Researcher: The target is GG16720, from an arthropod: MFDQQVILVKWNEPYQKLASCDSSGIIFVWIKYEGRWSIELINDRNTPVTHFSWSHDGRMALICYQDGFVLVGSVAGQRYWSSMLNLESTITCGIWTPDDQQVYFGTTQGQVIVMDVHGAMVSQVQLSNDVPITSMAWSCEKFKMEEGEEAEPGVTNAGE

The starting minibinder is: MSKREELRAFDARIEALIAQGASPAELHRARAEMVRHLGIRFWLGEDEGLTNEERIAILRRMLAVSERALELIEQLEREQQ

Structure prediction before any mutation:
């Protein structure tokens, strides 16, 4: 209750759902039917969330936690997979590839981690010498990222 | 029975199971029944490697967060009247 400040909201246009996340890491997924709001999904791990995004087609949600736990769940409420990424660093951002077949993670130590939609690690690369990756975006057909501080924490304007 | 009354019943049931020394399987079933009864789903699920104390903590937090969700819904409904 005391940590009820909403830190992000994410609209899922294909499925007409709203995700909200508060400062304690509680995620509610809201639906509105005939003028009334209701909550159909709750996600709570008692850990601050560092990234939330819907896949481009709206079928999946990516959730990254401060301690390196990552969760991918369906829009219908099924958990597809979760993983504890033991990277000695914090995941600061994530992004779905344009085809929704992979997710990319950026870390405080300048790593980019790529995982497929089944939770299997595809690659892990060090892009900078311990300079945090704070945001990532696709520019049409190219991957793009920025190092250092950004104007807004969390997810950038990547197409969602 | 209102969803808030159902939550109170689940809270009482969880506390009874704890007092009885319920097994991990019994606690898992109680969680599943709560999810099904409330119609609220949870992405986090899993029981692998959890101690009984960790399962109990998860159940109690699920109840607390579900109560918060119902409070928010009730507040929104009052503001729309």
């Amino acid at each position: 209750m005391f940590d009820q400040q909403v830190i992000l909201v994410k609209w899922n246009e294909p499925y007409q759902k709203l995700a909200s996340c508060d400062s304690s890491g509680i995620i509610f997924v809201w639906i509105k039917y005939e003028g009334r709001w209701s909550i159909e999904l709750i996600n709570d791990r008692n850990t601050p969330v560092t990234h939330f995004s819907w896949s481009h087609d709206g079928r999946m949600a990516l959730i990254c936690y401060q301690d390196g736990f990552v969760l991918v769940g369906s829009v219908a409420g099924q958990r597809y997979w979760s993983s504890m990424l033991n990277l000695e660093s914090t995941i600061t951002c994530g992004i779905w590839t344009p085809d929704d077949q992979q997710v990319y993670f950026g870390t405080t130590q300048g790593q980019v981690i790529v995982m497929d939609v089944h939770g299997a690690m595809v690659s892990q690369v060090q892009l900078s010498n311990d300079v945090p990756i704070t945001s990532m975006a696709w520019s049409c057909e190219k991957f793009k990222m920025e190092e250092g501080e950004e104007a807004e924490p969390g997810v950038t304007n990547a197409g969602e | 029975m209102s969803k808030r009354e159902e939550l109170r019943a689940f809270d009482a049931r969880i506390e009874a199971l704890i007092a009885q020394g319920a097994s991990p399987a019994e606690l898992h079933r109680a969680r599943a029944e709560m999810v099904r009864h409330l119609g609220i789903r949870f992405w986090l699920g899993e029981d692998e490697g959890l101690t009984n104390e960790e399962r109990i903590a998860i159940l109690r937090r699920m109840l607390a967060v579900s109560e918060r969700a119902l409070e928010l819904i009730e507040q929104l409904e009052r503001e729309q009247q």

Modeller: Every structure and every effect on binding here comes from computation, not experiment.

Researcher: Evaluate the effect on affinity of mutating the binder's isoleucine 73 to leucine.

Modeller: Predicted affinity decreases. Ile73, in the third helix, rests against the target's Ile39. The mutant cannot be placed reliably, so the cause is unclear. The starting design remains the incumbent.

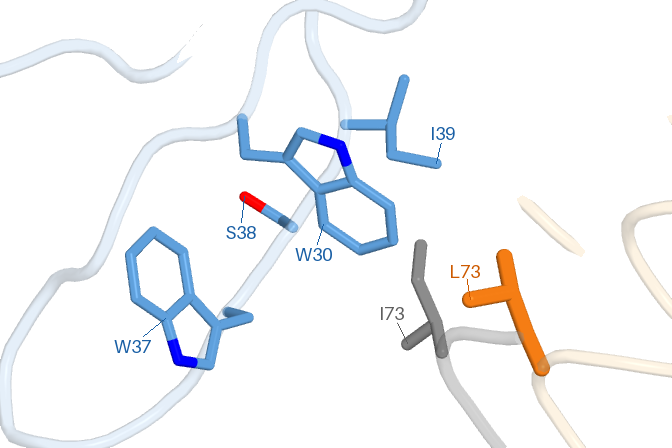
Isoleucine 73 to leucine, with the old side chain gray, the new one orange, and target Trp30, Trp37, Ser38 and Ile39 blue. Here and below, any dashes link polar atoms that lie close in one sampled model; the description keeps to bonds found in a majority of the models.

Researcher: How would you describe the impact of isoleucine 40 to tyrosine with arginine 41 to valine?

Modeller: Negative, the predictions suggest. The binder's Ile40 touches target Leu41 and Ile42, while its Arg41 pairs backbones with target Glu40 and Ile42. Again the mutant's placement is uncertain, and the incumbent stays.

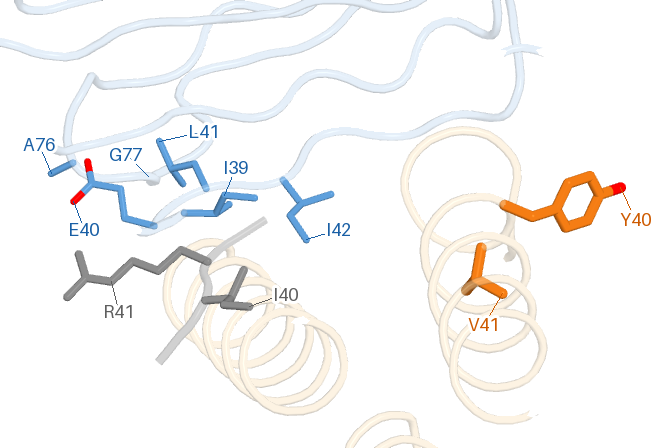
Isoleucine 40 to tyrosine and arginine 41 to valine, near target Glu40, Leu41 and Ile42.

Researcher: Do tryptophan 43 to aspartate, valine 65 to threonine and isoleucine 73 to glutamate reduce affinity?

Modeller: No, predicted affinity increases. The binder's Trp43 fills a broad hydrophobic site including target Val29, Phe52 and Trp54; aspartate instead forms a salt bridge with target Arg79. In the helix, Thr65 adds a hydrogen bond to target Asp44, and Glu73 adds one to target Ile39's backbone. These polar contacts may outweigh the lost packing, though no mutation can be credited alone. This becomes the incumbent.

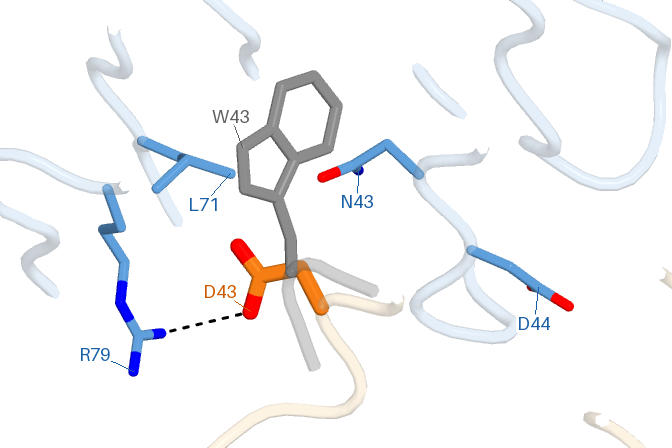
Tryptophan 43 to aspartate, near target Asn43, Asp44, Leu71 and Arg79.

Researcher: Does phenylalanine 42 to tyrosine leave binding intact?

Modeller: Yes, and it greatly improves predicted binding. Either ring lies against target Ile42 from the binder's strand. The added hydroxyl has no evident partner, so the contacts leave the gain unexplained. Tyr42 carries forward.

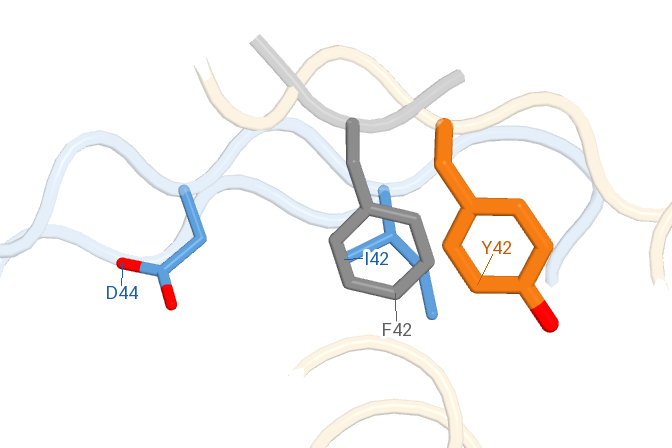
Phenylalanine 42 to tyrosine, beside target Ile42 and Asp44.

Researcher: What does glutamine 75 to alanine do to the strength of the complex?

Modeller: It is predicted to weaken it. Neither helix residue consistently touches the target, but binder Ile40 loses contact with target Leu41, so the effect may be indirect. Gln75 stays.

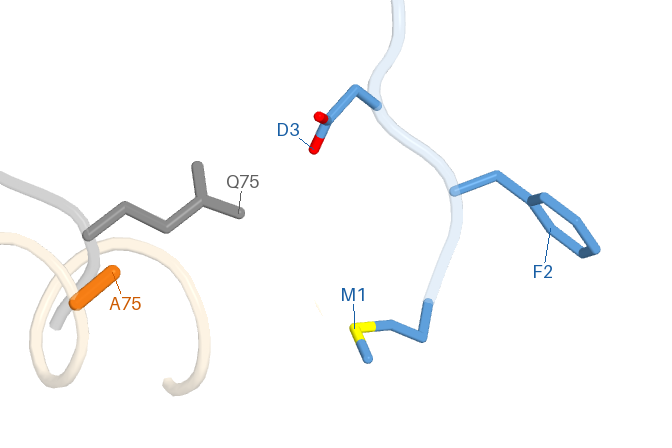
Glutamine 75 to alanine, with target Met1, Phe2 and Asp3.

Researcher: Evaluate tyrosine 42 to histidine, glutamate 73 to valine and glutamate 77 to tyrosine together.

Modeller: Predicted affinity falls sharply. His42 still meets target Ile42, but Val73 loses the hydrogen bond to target Ile39, and Tyr77 trades a salt bridge with target Arg36 for contact with Trp37. The binder shifts, and its Asp43 parts from target Arg79. These polar losses probably contribute. The incumbent holds.

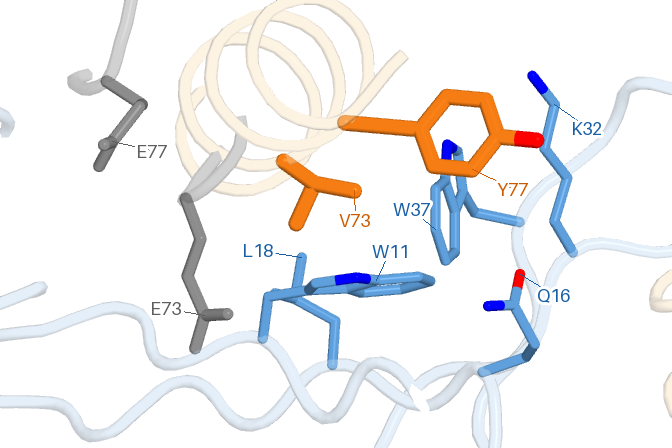
Glutamate 73 to valine and glutamate 77 to tyrosine, with target Lys32 and Trp37.

Researcher: How would you describe the impact of arginine 41 to lysine with serine 66 to threonine?

Modeller: Positive, by prediction. Lys41 preserves the strand pairing and adds a hydrogen bond to target Ala76's backbone. Thr66, like serine, only grazes target Ile42. Binder Thr65 gains contact with target Phe28 and a hydrogen bond to Asp44, so the helix may sit better. Both mutations join the incumbent.

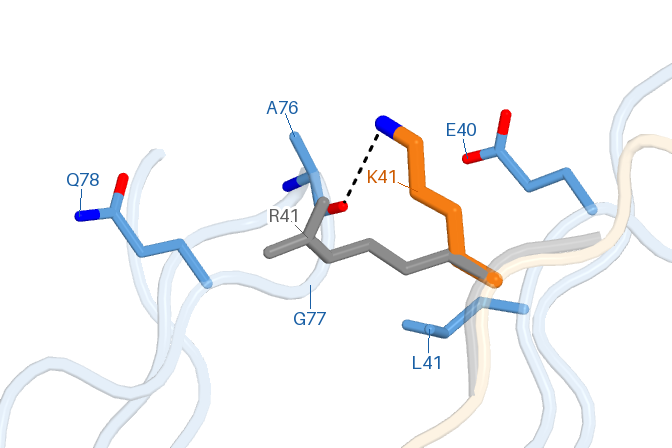
Arginine 41 to lysine, near target Glu40, Leu41 and Ala76.

Researcher: Do isoleucine 40 to valine, arginine 61 to serine and leucine 72 to glutamine reduce affinity?

Modeller: Yes, predicted affinity drops steeply. Val40 still touches target Ile42, and Gln72 still meets target Phe28 and Trp30, though a polar amide suits those rings less. Short, uncharged Ser61 loses arginine's salt bridge and hydrogen bond to target Asp44, a plausible but unisolated cause. None is kept.

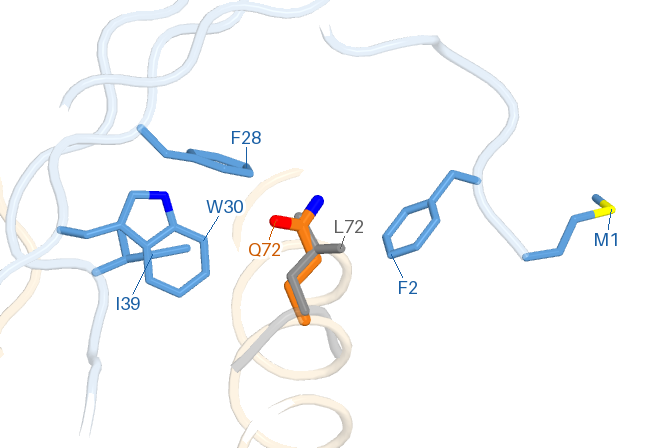
Leucine 72 to glutamine, near target Phe28, Trp30 and Ile39.

Researcher: Do glutamate 73 to glutamine, glutamine 75 to glutamate and leucine 76 to alanine leave binding intact?

Modeller: Yes, predicted binding is essentially untouched. Gln73 retains the hydrogen bond to target Ile39, which apparently needs no charge, and Glu75 makes no lasting contact. Ala76 gives up most of leucine's packing against target Trp30 and Trp37, perhaps offset by binder Arg68 reaching target Phe28. The incumbent stays.

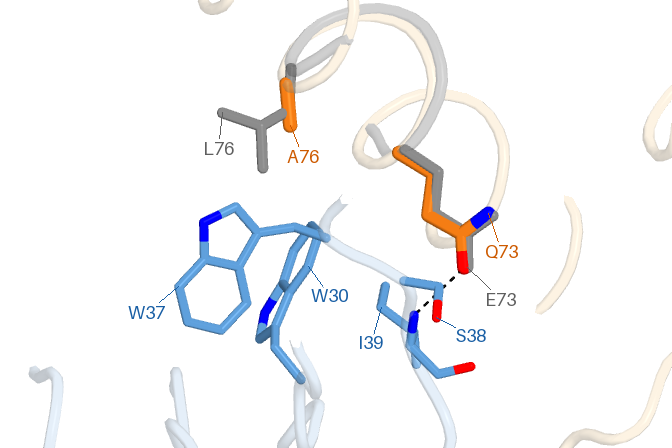
Glutamate 73 to glutamine and leucine 76 to alanine, beside target Trp30, Trp37, Ser38 and Ile39.

Researcher: What does leucine 44 to isoleucine do to the complex?

Modeller: It weakens it in the predictions. Both loop residues only brush the target. However, binder Arg61 loses its hydrogen bond to target Asp44's backbone and gains one to Asn46, suggesting a subtle rearrangement. Leu44 stays.

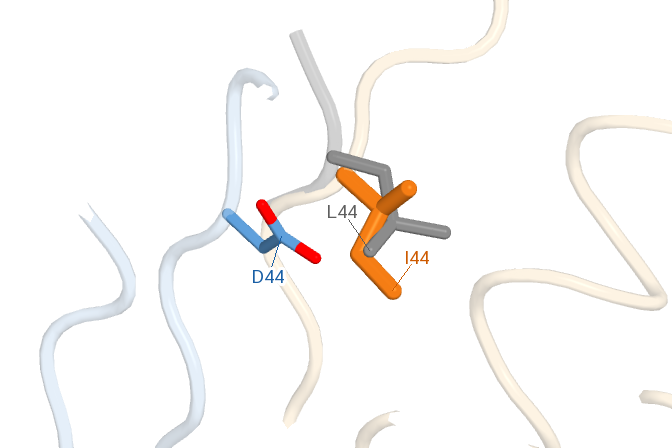
Leucine 44 to isoleucine, beside target Asp44.

Researcher: Evaluate lysine 41 to proline with aspartate 43 to tryptophan.

Modeller: Predicted affinity decreases greatly. Proline, lacking a backbone amide hydrogen, loses the pairing with target Glu40. Trp43 returns to its hydrophobic site but gives up the salt bridge to target Arg79 and the pairing with target Asp44. The strand probably suffers from either or both, and neither is kept.

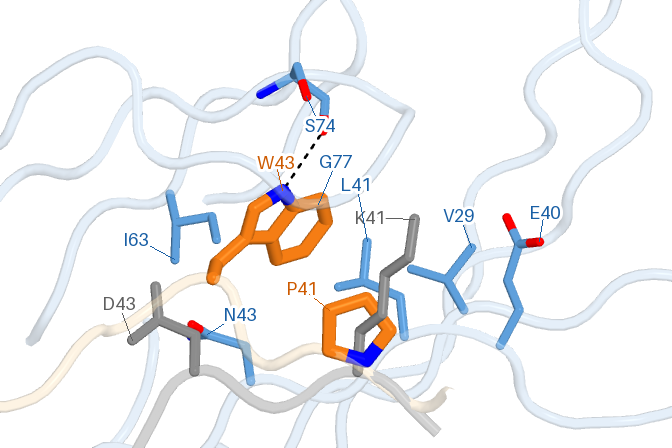
Lysine 41 to proline and aspartate 43 to tryptophan, with target Val29, Glu40, Leu41 and Ile63.

Researcher: How would you describe the impact of tyrosine 42 to glutamine with leucine 76 to methionine?

Modeller: Most likely negative, as modelled. Gln42 still touches target Ile42, and Met76 still meets target Trp30 and Trp37. But binder Asp43 loses its backbone hydrogen bonds to target Ile42 and Asp44, hinting that tyrosine helps seat the strand. The incumbent holds.

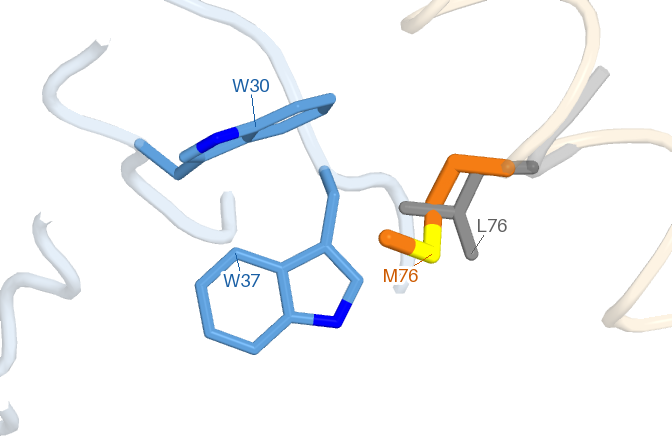
Leucine 76 to methionine, against target Trp30 and Trp37.

Researcher: Do leucine 72 to phenylalanine and glutamate 73 to arginine reduce affinity?

Modeller: Yes, predicted affinity decreases. Phe72 keeps target Trp30 but exchanges Phe28 for Val6. Arg73 hydrogen-bonds to target Trp37's backbone instead of Ile39's, and brings positive charge near target Arg36. Repulsion and altered helix packing could both matter. Neither carries forward.

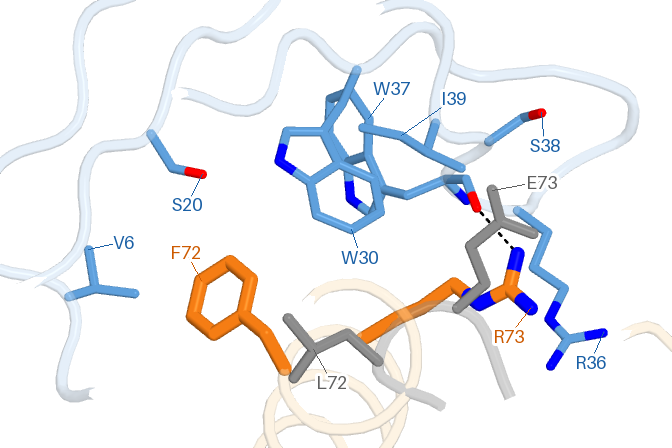
Leucine 72 to phenylalanine and glutamate 73 to arginine, near target Val6, Trp30, Arg36 and Trp37.

Researcher: Does leucine 44 to valine leave binding intact?

Modeller: No, it severely impairs predicted binding. Valine only skims target Asp44, and, as with isoleucine, binder Arg61 loses its hydrogen bond to that residue's backbone. The contacts don't explain why valine costs more. Leu44 remains.

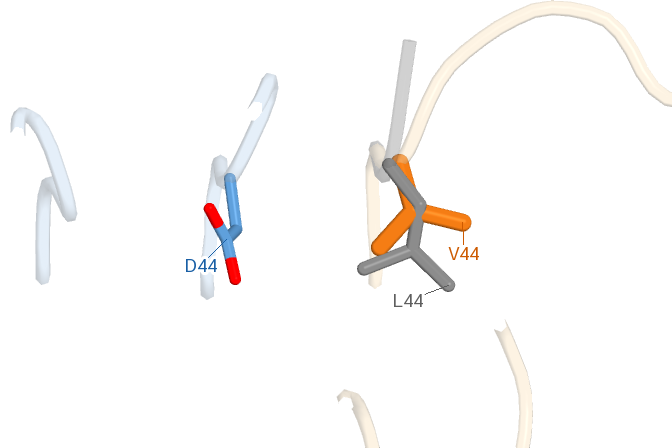
Leucine 44 to valine, beside target Asp44.

Researcher: What do aspartate 43 to glutamate, leucine 44 to phenylalanine and glutamate 71 to proline do to the complex?

Modeller: They are predicted to weaken it greatly. Glu43 preserves strand pairing but misses target Arg79 despite keeping the charge. Phe44 leans on target Asp44, whose backbone again loses binder Arg61. Pro71 makes no stable contact but may distort the helix. Their shares are inseparable, and the incumbent stays.

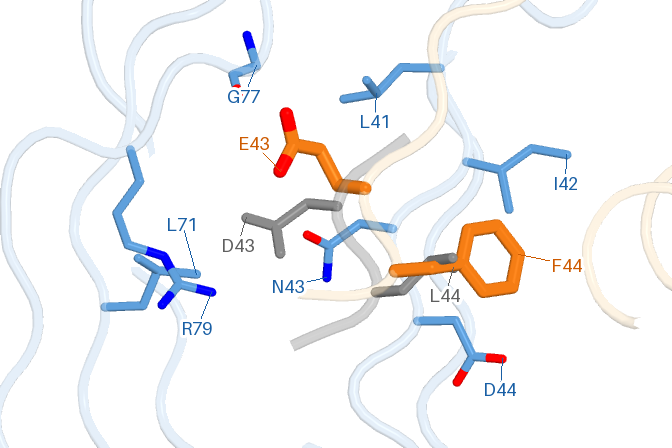
Aspartate 43 to glutamate and leucine 44 to phenylalanine, near target Asn43, Asp44 and Arg79.

Researcher: Evaluate leucine 44 to valine, glycine 45 to leucine and glutamate 71 to lysine.

Modeller: Predicted affinity falls sharply. Leu45 makes fuller contact with target Arg45 than glycine does, Lys71 has no regular target partner, and binder Arg61 loses the same backbone hydrogen bond. Val44 alone is very costly, so it may account for this. None is kept.

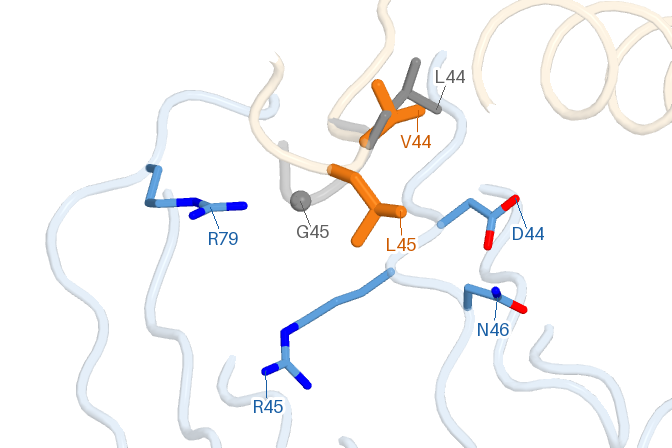
Leucine 44 to valine and glycine 45 to leucine, near target Asp44, Arg45 and Arg79.

Researcher: Which design is best overall?

Modeller: The incumbent, carrying Lys41, Tyr42, Asp43, Thr65, Thr66 and Glu73. It is predicted to bind far better than the start, with a confidently modelled interface: MSKREELRAFDARIEALIAQGASPAELHRARAEMVRHLGIKYDLGEDEGLTNEERIAILRRMLATTERALELEEQLEREQQ

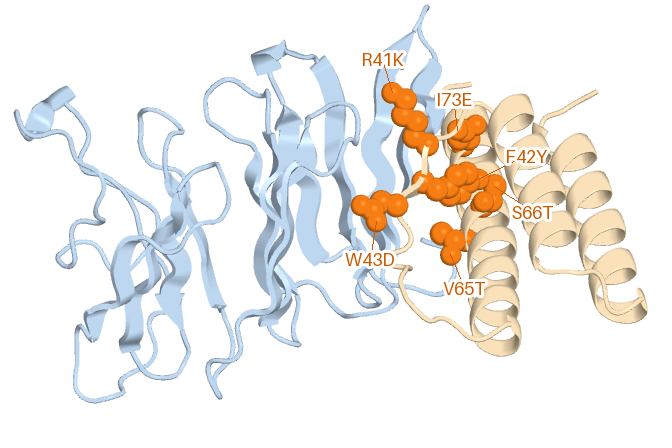
The final complex, target pale blue and binder pale orange, with side chains that differ from the start as orange spheres.

Researcher: What does this target want from a binder?

Modeller: The predictions favor a strand pairing with target Glu40, Ile42 and Asp44. It carries Lys41 near target Ala76, Tyr42 against target Ile42, and the short, acidic Asp43 facing target Arg79, followed by Leu44.

On the helix, they favor positive Arg61 and hydroxyl-bearing Thr65 at target Asp44, nonpolar Ala69 and Leu72 on the target's Phe28 and Trp30 patch, glutamate or glutamine at 73 for target Ile39's backbone, and acidic Glu77 opposite target Arg36. Position 76 appears more tolerant.

They disfavor replacing Leu44 or trimming Gln75 to alanine, although neither makes much contact. Evidence from combined mutations also argues against proline in the strand or helix, shortening Arg61, and placing positive charge near target Arg36.